# Nanobody mutations at a charged, proline-edged site on a 2OG-Fe(II) oxygenase

This site on the 2OG-Fe(II) oxygenase from Rhodothermus posed a mixed chemical problem. One helix displayed glutamates and arginines among nonpolar side chains, while a neighbouring stretch offered a histidine, proline rings and exposed backbone. A binder had to cover the nonpolar surface while compensating polar groups for the water they lost. All structures here were computed, and every change in binding was predicted rather than measured.

Target sequence: MERARPIDRRRMASWIDPFIETLARQGWATTTEAFTPAQIQALYREAQELDRVGAFRPAAIGHGAEQTLRRDIRGDRIYWLDPEHPTPAQEVYWQVVDQLRRRLNETLFLSLHDAEAHLAIYPPGSFYRRHLDQHRGRALRLITLVLYLNPDWRPEDGGQLRIYPDPEAPDEGIDLLPEGGLLVGFRSDTIPHEVLPARRARYSLTGWLRRFDPLALLR

Starting nanobody (VHH, 119 residues): EVQLVESGGGVVQPGGSLRLSCAASGSTISDLVMYWYRQAAGIERELIATIFRDGATDYVDSVKGRFTISRDNSENTMYLQMNSLRAEDTGLYYCAAWNPARGSNRLYWGQGTLVTVSS

A model of the two together, with the target as the first chain:
């Protein structure tokens, strides 16, 4: 039996072009219109189910053989999504991301091939020091997408994503609260960012839109 | 290995009620996140309700307030209580399940049970 797919093509299209225009102009963009509150709640509850069964793993820095655990640099635990076997809530995420990917290719000619994504949980007090998402040596990640899942987040909870979008003002950051339903997109290779500590657990779904890996053909 | 069998479908007039059952075997339903889907003719299958392992529930807007998902762990059975039925509720209803502990998000599916709301 094939998996079920929710489809709402008219609602998914309306936010995409403004989001892309802003991303192209300034290197980063946000929207609250990509997902409904019910879709966000489903992803949040799935993250909690996976955490309860011990499916999350501490996140590493680096890639390939150079991966290492550095809690003085990042303190999140992650669960990689399998796009071949999504749950219903994850299928909605992949459909939205795929629609955005195709439209980015049409309008900005980025040749984005696919996406990868993981759930992330930052326990209270944990953080991720300032970094770029582009891995050295294998520069496949072009656009970072962060979807926040947290219900009822208040400013005093902290946990901001701090982005540094202006290379001419490298110490001037912009803070975004991780409120459920907020989708943040930014250039993976040029927008440094960090996660500030929160006083409560902080849930997100982070994805990357990637160009084709020509080395995969040599296998 | 998890097997799901739906029952309780039938013909009902608009405004009427039905209760669908999804009997599980091969796993305890308290270990599963469980779903109801429906499929009208010529339309892709639609998720309509979810029940999580802790008992929390979610519904799509078109059924919220009219449909109630529940389960009975002693009977190893999930239910969908459908009230105030409308013609657009006509379709094949499927149950599905996800075991988050198995390291795969693959769903287990039932065979479906037909609900017809004749106007």

Residues were numbered sequentially along each chain, without an antibody numbering scheme. Each trial made one mutation in the baseline, the best design up to that point.

## Trial 1: Phe52Leu

Entry for Phe52Leu in CDR2: relative to the baseline, predicted binding deteriorated. Phenylalanine had rested against Arg45 and Glu49 on the target helix. Leucine reached only Arg45, and binder Ala56 lost its own contact with that arginine. A flat ring probably covered these long side chains better than a short branched group. Phe52 stayed.

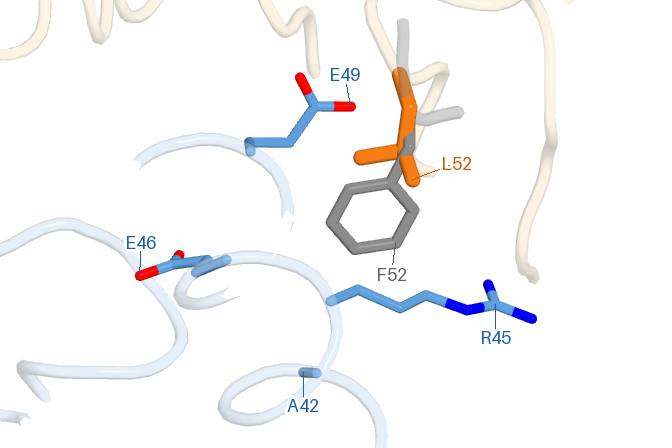
Phe52Leu, with the old side chain in gray, the new one in orange, and target Ala42, Arg45, Glu46 and Glu49 in blue. Here and below, any dashes link polar atoms that lie close in one sampled model; the discussion ignores those that don't recur across predictions.

## Trial 2: Phe52Tyr

For Phe52Tyr, the direction of predicted binding was upward. Tyrosine kept the ring contacts with target Arg45 and Glu49, while binder Arg106 lost touch with target His85. A hydroxyl may have suited the charged surroundings, but no new hydrogen bond appeared to explain the gain. Tyr52 entered the baseline.

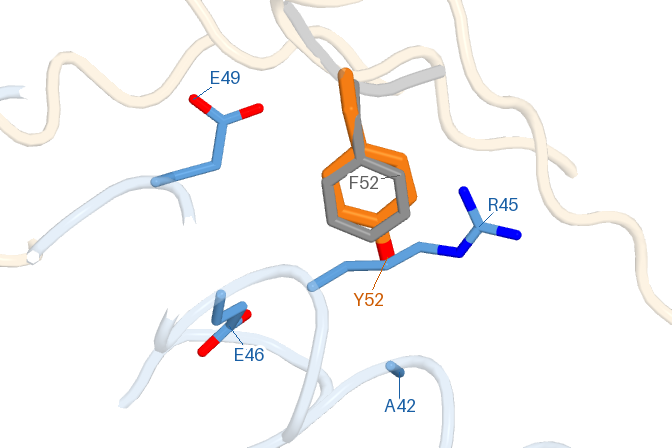
Phe52Tyr beside target Ala42, Arg45, Glu46 and Glu49.

## Trial 3: Tyr35Phe

In the Tyr35Phe variant, the modelled interaction with the target was greatly weakened. Both rings at this CDR1 position lay against target Pro88, a common pairing of aromatic and proline faces. Losing the hydroxyl was costly for a reason the contacts did not reveal. Tyr35 was kept.

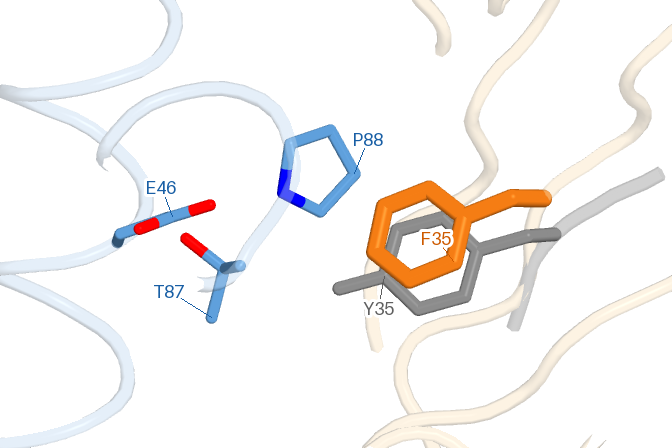
Tyr35Phe with target Glu46, Thr87 and Pro88.

## Trial 4: Tyr35His

With Tyr35His, predicted binding deteriorated sharply from the baseline. Tyrosine had covered target Pro88, whereas the histidine variant could not be placed reliably. Together with the phenylalanine result, this suggested that the position needed both tyrosine's size and its hydroxyl. The mutation was dropped.

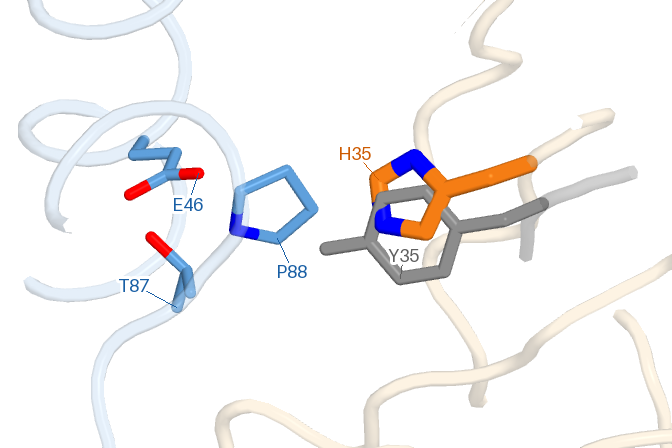
Tyr35His near target Glu46, Thr87 and Pro88.

## Trial 5: Asn105Ser

Asn105Ser in CDR3 moved predicted binding upward. Asparagine had hydrogen-bonded to target Tyr79, Gln90 and the His85 backbone, and had leaned on His85 and Thr87. Serine kept only the backbone bond. Binder Arg106 regained contact with target His85, while binder Ala56 drew away from target Arg45.

Fewer contacts thus accompanied a better prediction, perhaps because the smaller residue let CDR3 settle against the target loop with less strain. Ser105 was carried forward.

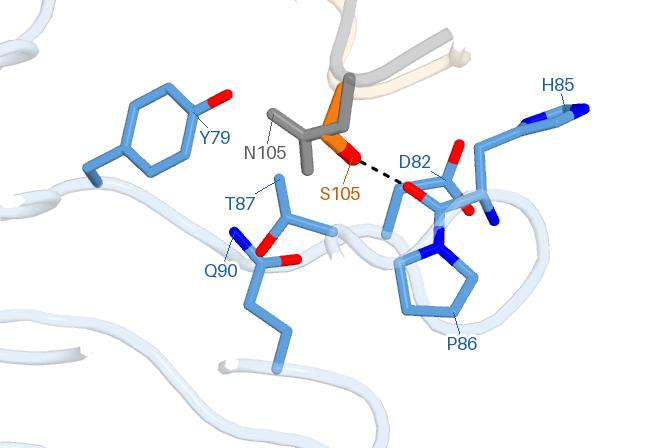
Asn105Ser among target Tyr79, Asp82, His85, Pro86, Thr87 and Gln90.

## Trial 6: Ser104Phe

In the Ser104Phe variant, the computed interaction was weakened. This CDR3 serine had only grazed Tyr79 on a target strand, and phenylalanine did no more. The ring presumably added exposed nonpolar bulk without finding a partner, though the contacts offered no clear cause. Ser104 remained.

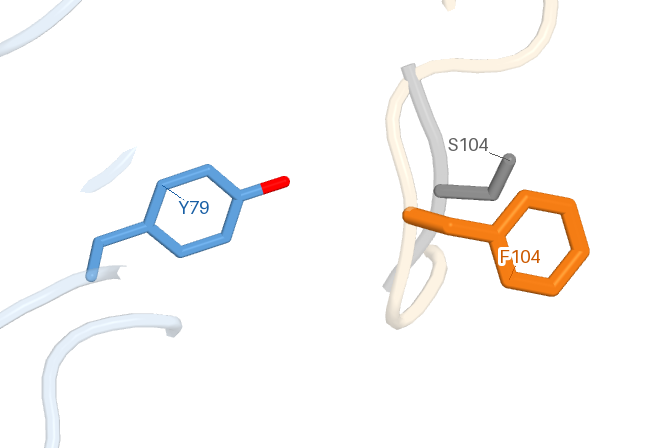
Ser104Phe and target Tyr79.

## Trial 7: Asp58Lys

Entry for Asp58Lys in CDR2: predicted binding deteriorated. Aspartate had formed a hydrogen bond with target Gln41 and a salt bridge with target Arg45, and lysine retained only the former. Binder Thr57 lost its backbone hydrogen bond to Arg45, and binder Pro100 left target Val53.

Binder Asp54 picked up a salt bridge to the same arginine, but this apparently did not make up for reversing a complementary charge. The baseline kept Asp58.

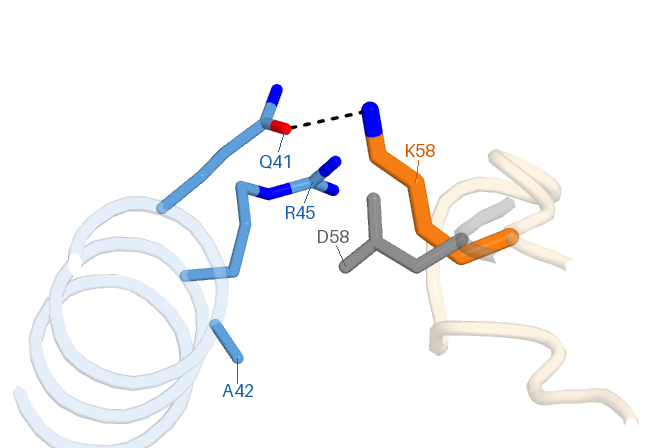
Asp58Lys beside target Gln41, Ala42 and Arg45.

## Trial 8: Leu107His

For Leu107His in CDR3, the direction of predicted binding was steeply downward. Leucine had made nonpolar contact with target Pro88. The variant gave no trustworthy binding geometry, so a mismatch between the polar imidazole and the proline surface was only an inference. Leu107 stayed.

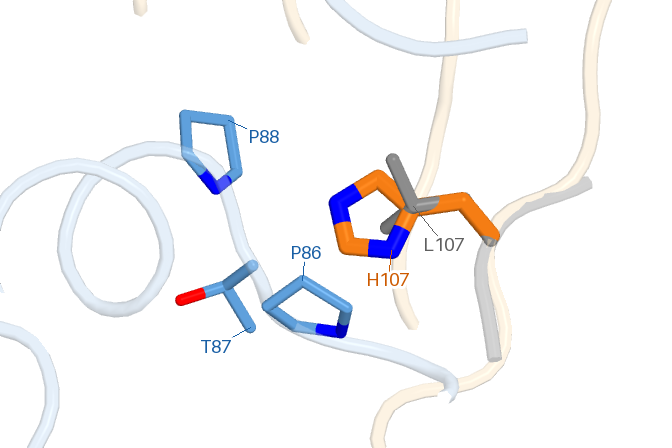
Leu107His with target Pro86, Thr87 and Pro88.

## Trial 9: Asp31Asn

In the Asp31Asn variant, the predicted interaction was essentially preserved. Neither residue at this CDR1 position held a lasting contact with the target, which probably explained why removing the charge mattered little. Asp31 was retained.

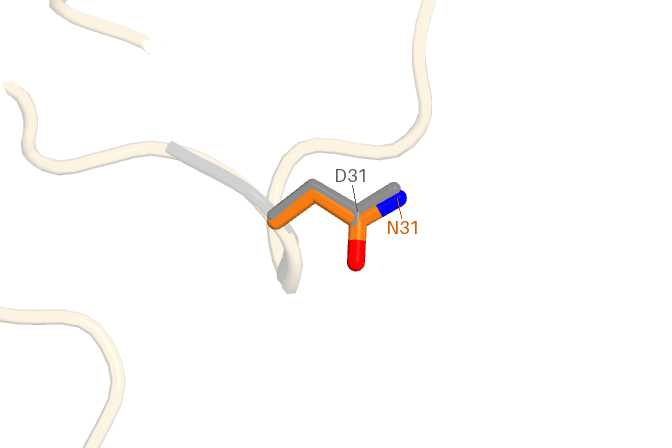
Asp31Asn, with no target residue near enough to be drawn.

## Trial 10: Ser105Tyr

With Ser105Tyr, computed binding deteriorated severely. Tyrosine spread over target His85, Pro86 and Thr87 but gave up serine's hydrogen bond to the His85 backbone. Binder Leu47 also came off target Pro88, and binder Arg106 off His85. The bulky ring seemed to gain its contacts by displacing other parts of the interface, and it was not adopted.

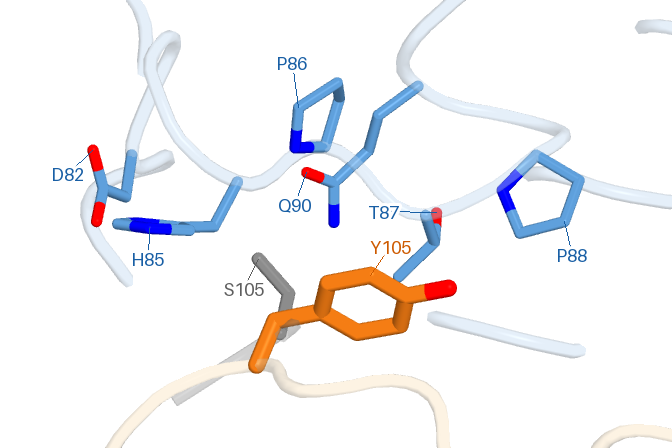
Ser105Tyr among target Asp82, His85, Pro86, Thr87, Pro88 and Gln90.

## Trial 11: Arg106Lys

Arg106Lys in CDR3 moved predicted binding in no clear direction. Arginine had both touched and hydrogen-bonded to target His85, while lysine kept the contact without the bond. That bond therefore appeared to contribute little when another long, positive side chain took over. Arg106 remained in the baseline.

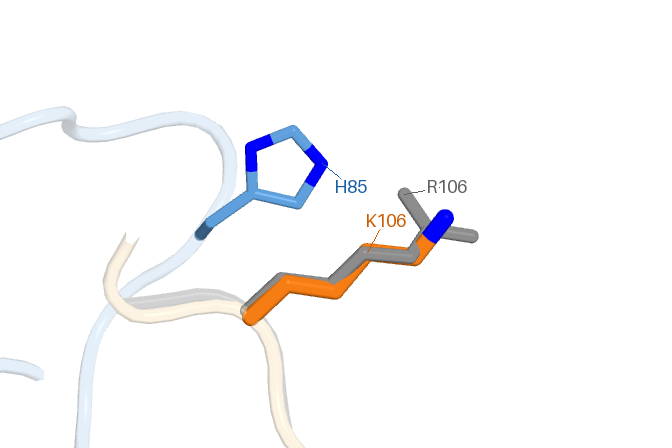
Arg106Lys next to target His85.

## Trial 12: Ser105Leu

In the Ser105Leu variant, the modelled interaction was greatly weakened, and no dependable arrangement of the complex emerged. Serine had bonded to the backbone of target His85, whereas leucine's side chain was larger and had no polar group. All the residues tried here fitted a preference for something small and able to hydrogen-bond. Ser105 was kept.

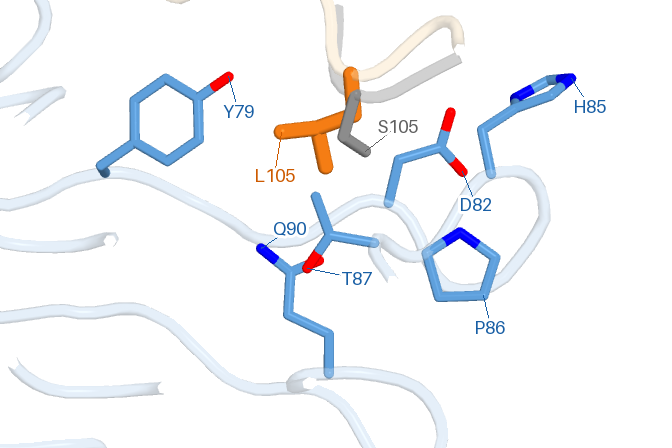
Ser105Leu with target Tyr79, Asp82, His85, Pro86, Thr87 and Gln90.

## Trial 13: Leu107Thr

Entry for Leu107Thr: predicted binding fell far below the baseline. Where leucine had sat against target Pro88, threonine merely brushed Pro86, Thr87 and Pro88, and binder Arg106 lost its packing against target His85. Like histidine, threonine probably lacked the nonpolar reach that this position required. Leu107 was retained.

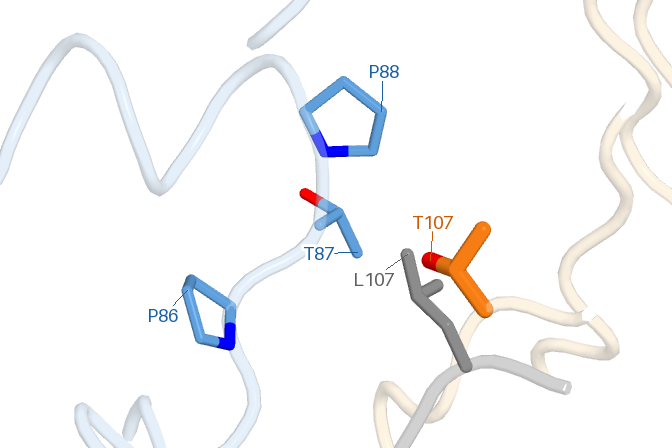
Leu107Thr beside target Pro86, Thr87 and Pro88.

## Trial 14: Trp98Tyr

For Trp98Tyr in CDR3, predicted binding turned sharply downward. Tryptophan had bridged both parts of the site, touching target Glu46 and Leu50 on the helix and Thr87 in the loop. The variant's placement was too uncertain to assign contacts, but a single ring plausibly could not fill the space of the indole. Trp98 stayed.

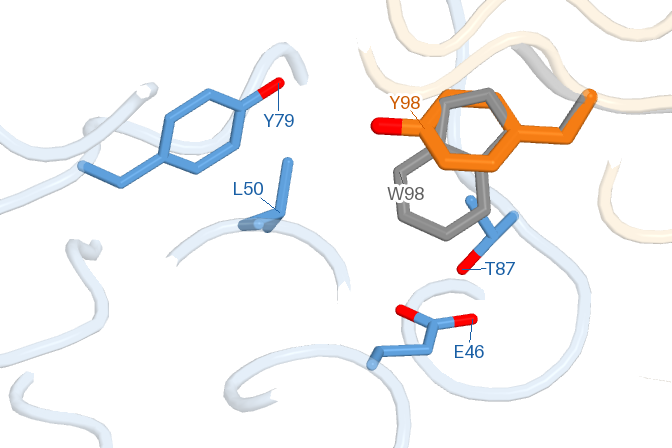
Trp98Tyr, overlaid on the earlier design's pose, with target Glu46, Leu50, Tyr79 and Thr87.

## Trial 15: Ala56Gln

In the Ala56Gln variant, the computed interaction stayed about the same. Alanine in CDR2 had scarcely reached target Arg45, whereas glutamine lay along it and formed a hydrogen bond. The cost of ordering and desolvating a flexible side chain may have cancelled that benefit. Ala56 was left in place.

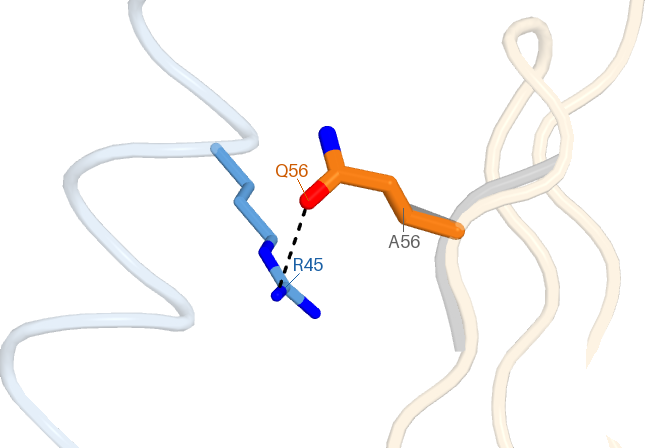
Ala56Gln and target Arg45.

## Trial 16: Asp58Phe

With Asp58Phe, predicted binding deteriorated. The hydrogen bond to target Gln41 and the salt bridge to target Arg45 gave way to a glancing contact with target Ala38. As with lysine, binder Thr57 lost its backbone bond to Arg45, and binder Asp54 paired with that arginine. Both results pointed to a preference for negative charge here, and Asp58 remained.

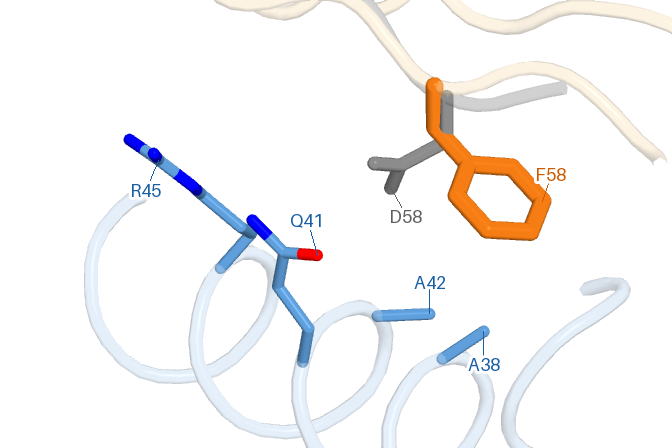
Asp58Phe near target Ala38, Gln41, Ala42 and Arg45.

## Trial 17: Arg53Ser

Arg53Ser in CDR2 moved predicted binding upward. Arginine had lain against target Glu49, forming a salt bridge and a backbone hydrogen bond. Serine kept the backbone bond and added hydrogen bonds to target Glu49 and Arg52, while binder Asp31 gained a backbone bond to that arginine.

Binder Asp54 lost its salt bridge to target Arg52 but also escaped the like charge of Glu49, and binder Thr57 lost its bond to target Arg45. Compact hydrogen bonding and reduced repulsion may have outweighed the lost ion pairs. Ser53 joined the baseline.

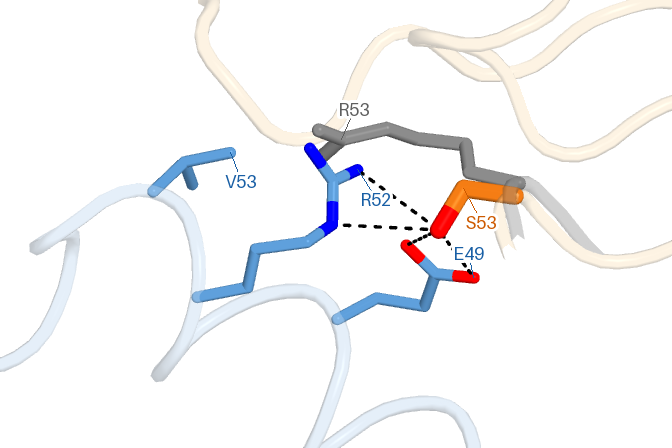
Arg53Ser beside target Glu49, Arg52 and Val53.

## Trial 18: Ser53Trp

In the Ser53Trp variant, the predicted interaction was greatly weakened. Tryptophan covered target Glu49 and Arg52 and hydrogen-bonded to Glu49, but serine's backbone bond to Glu49 and its bond to Arg52 disappeared. Binder Asp31 lost its bond to target Arg52, and binder Val33 its contact with Glu49. The indole probably held CDR1 and CDR2 away from the helix. Ser53 was kept.

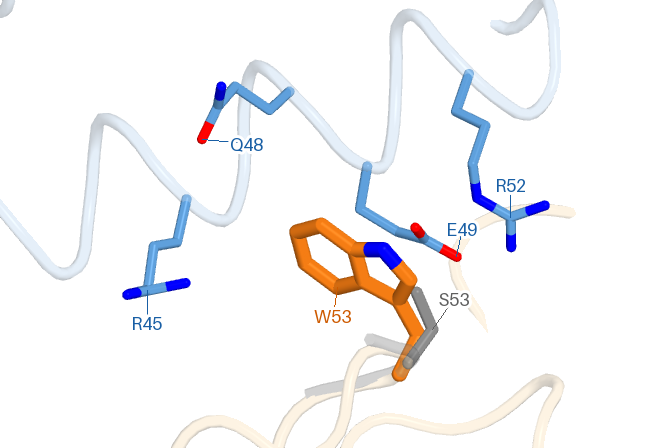
Ser53Trp with target Arg45, Gln48, Glu49 and Arg52.

## The design with Phe52Tyr, Arg53Ser and Asn105Ser

The best design of the series combined these three mutations, and its predicted binding was far better than that of the starting nanobody.

Final sequence: EVQLVESGGGVVQPGGSLRLSCAASGSTISDLVMYWYRQAAGIERELIATIYSDGATDYVDSVKGRFTISRDNSENTMYLQMNSLRAEDTGLYYCAAWNPARGSSRLYWGQGTLVTVSS

Its interface was modelled with confidence. On the helix, binder Tyr52 met target Arg45, binder Val33 and Pro100 met target Glu49, and binder Ala101 met target Val53. Binder Tyr35 and the framework residues Tyr37 and Leu47 gathered around target Pro88.

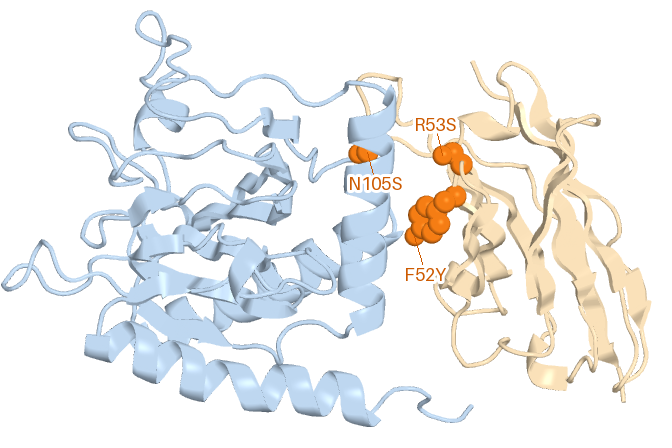
The whole final complex, with the target in pale blue, the binder in pale orange and side chains that differ from the start as orange spheres.

## What this target wanted from a binder

The predictions favored an interface anchored by binder Trp98, spanning the target's helix and loop, and by binder Tyr35, hydroxyl included, against target Pro88. They also preferred nonpolar leucine at binder position 107 and acidic aspartate at 58, although the contacts of those two, with target Pro88 and Arg45 respectively, were seen in earlier baselines and not in the final model.

Along the charged helix, they favored an aromatic ring at binder position 52, with tyrosine the best of those tried. At positions 53 and 105 they favored small, polar serine, bonding to target Glu49 and Arg52 from the first and to the target His85 backbone from the second. Binder positions 31, 56 and 106 each tolerated the one substitution tested.

The predictions disfavored bulky side chains at either of those serine positions, phenylalanine at 104, smaller replacements for the aromatic anchors, polar residues at 107 and loss of the acid at 58. Added contacts alone were a poor guide, since a small residue with a well-placed hydrogen bond could outrank a larger one that touched more of the target.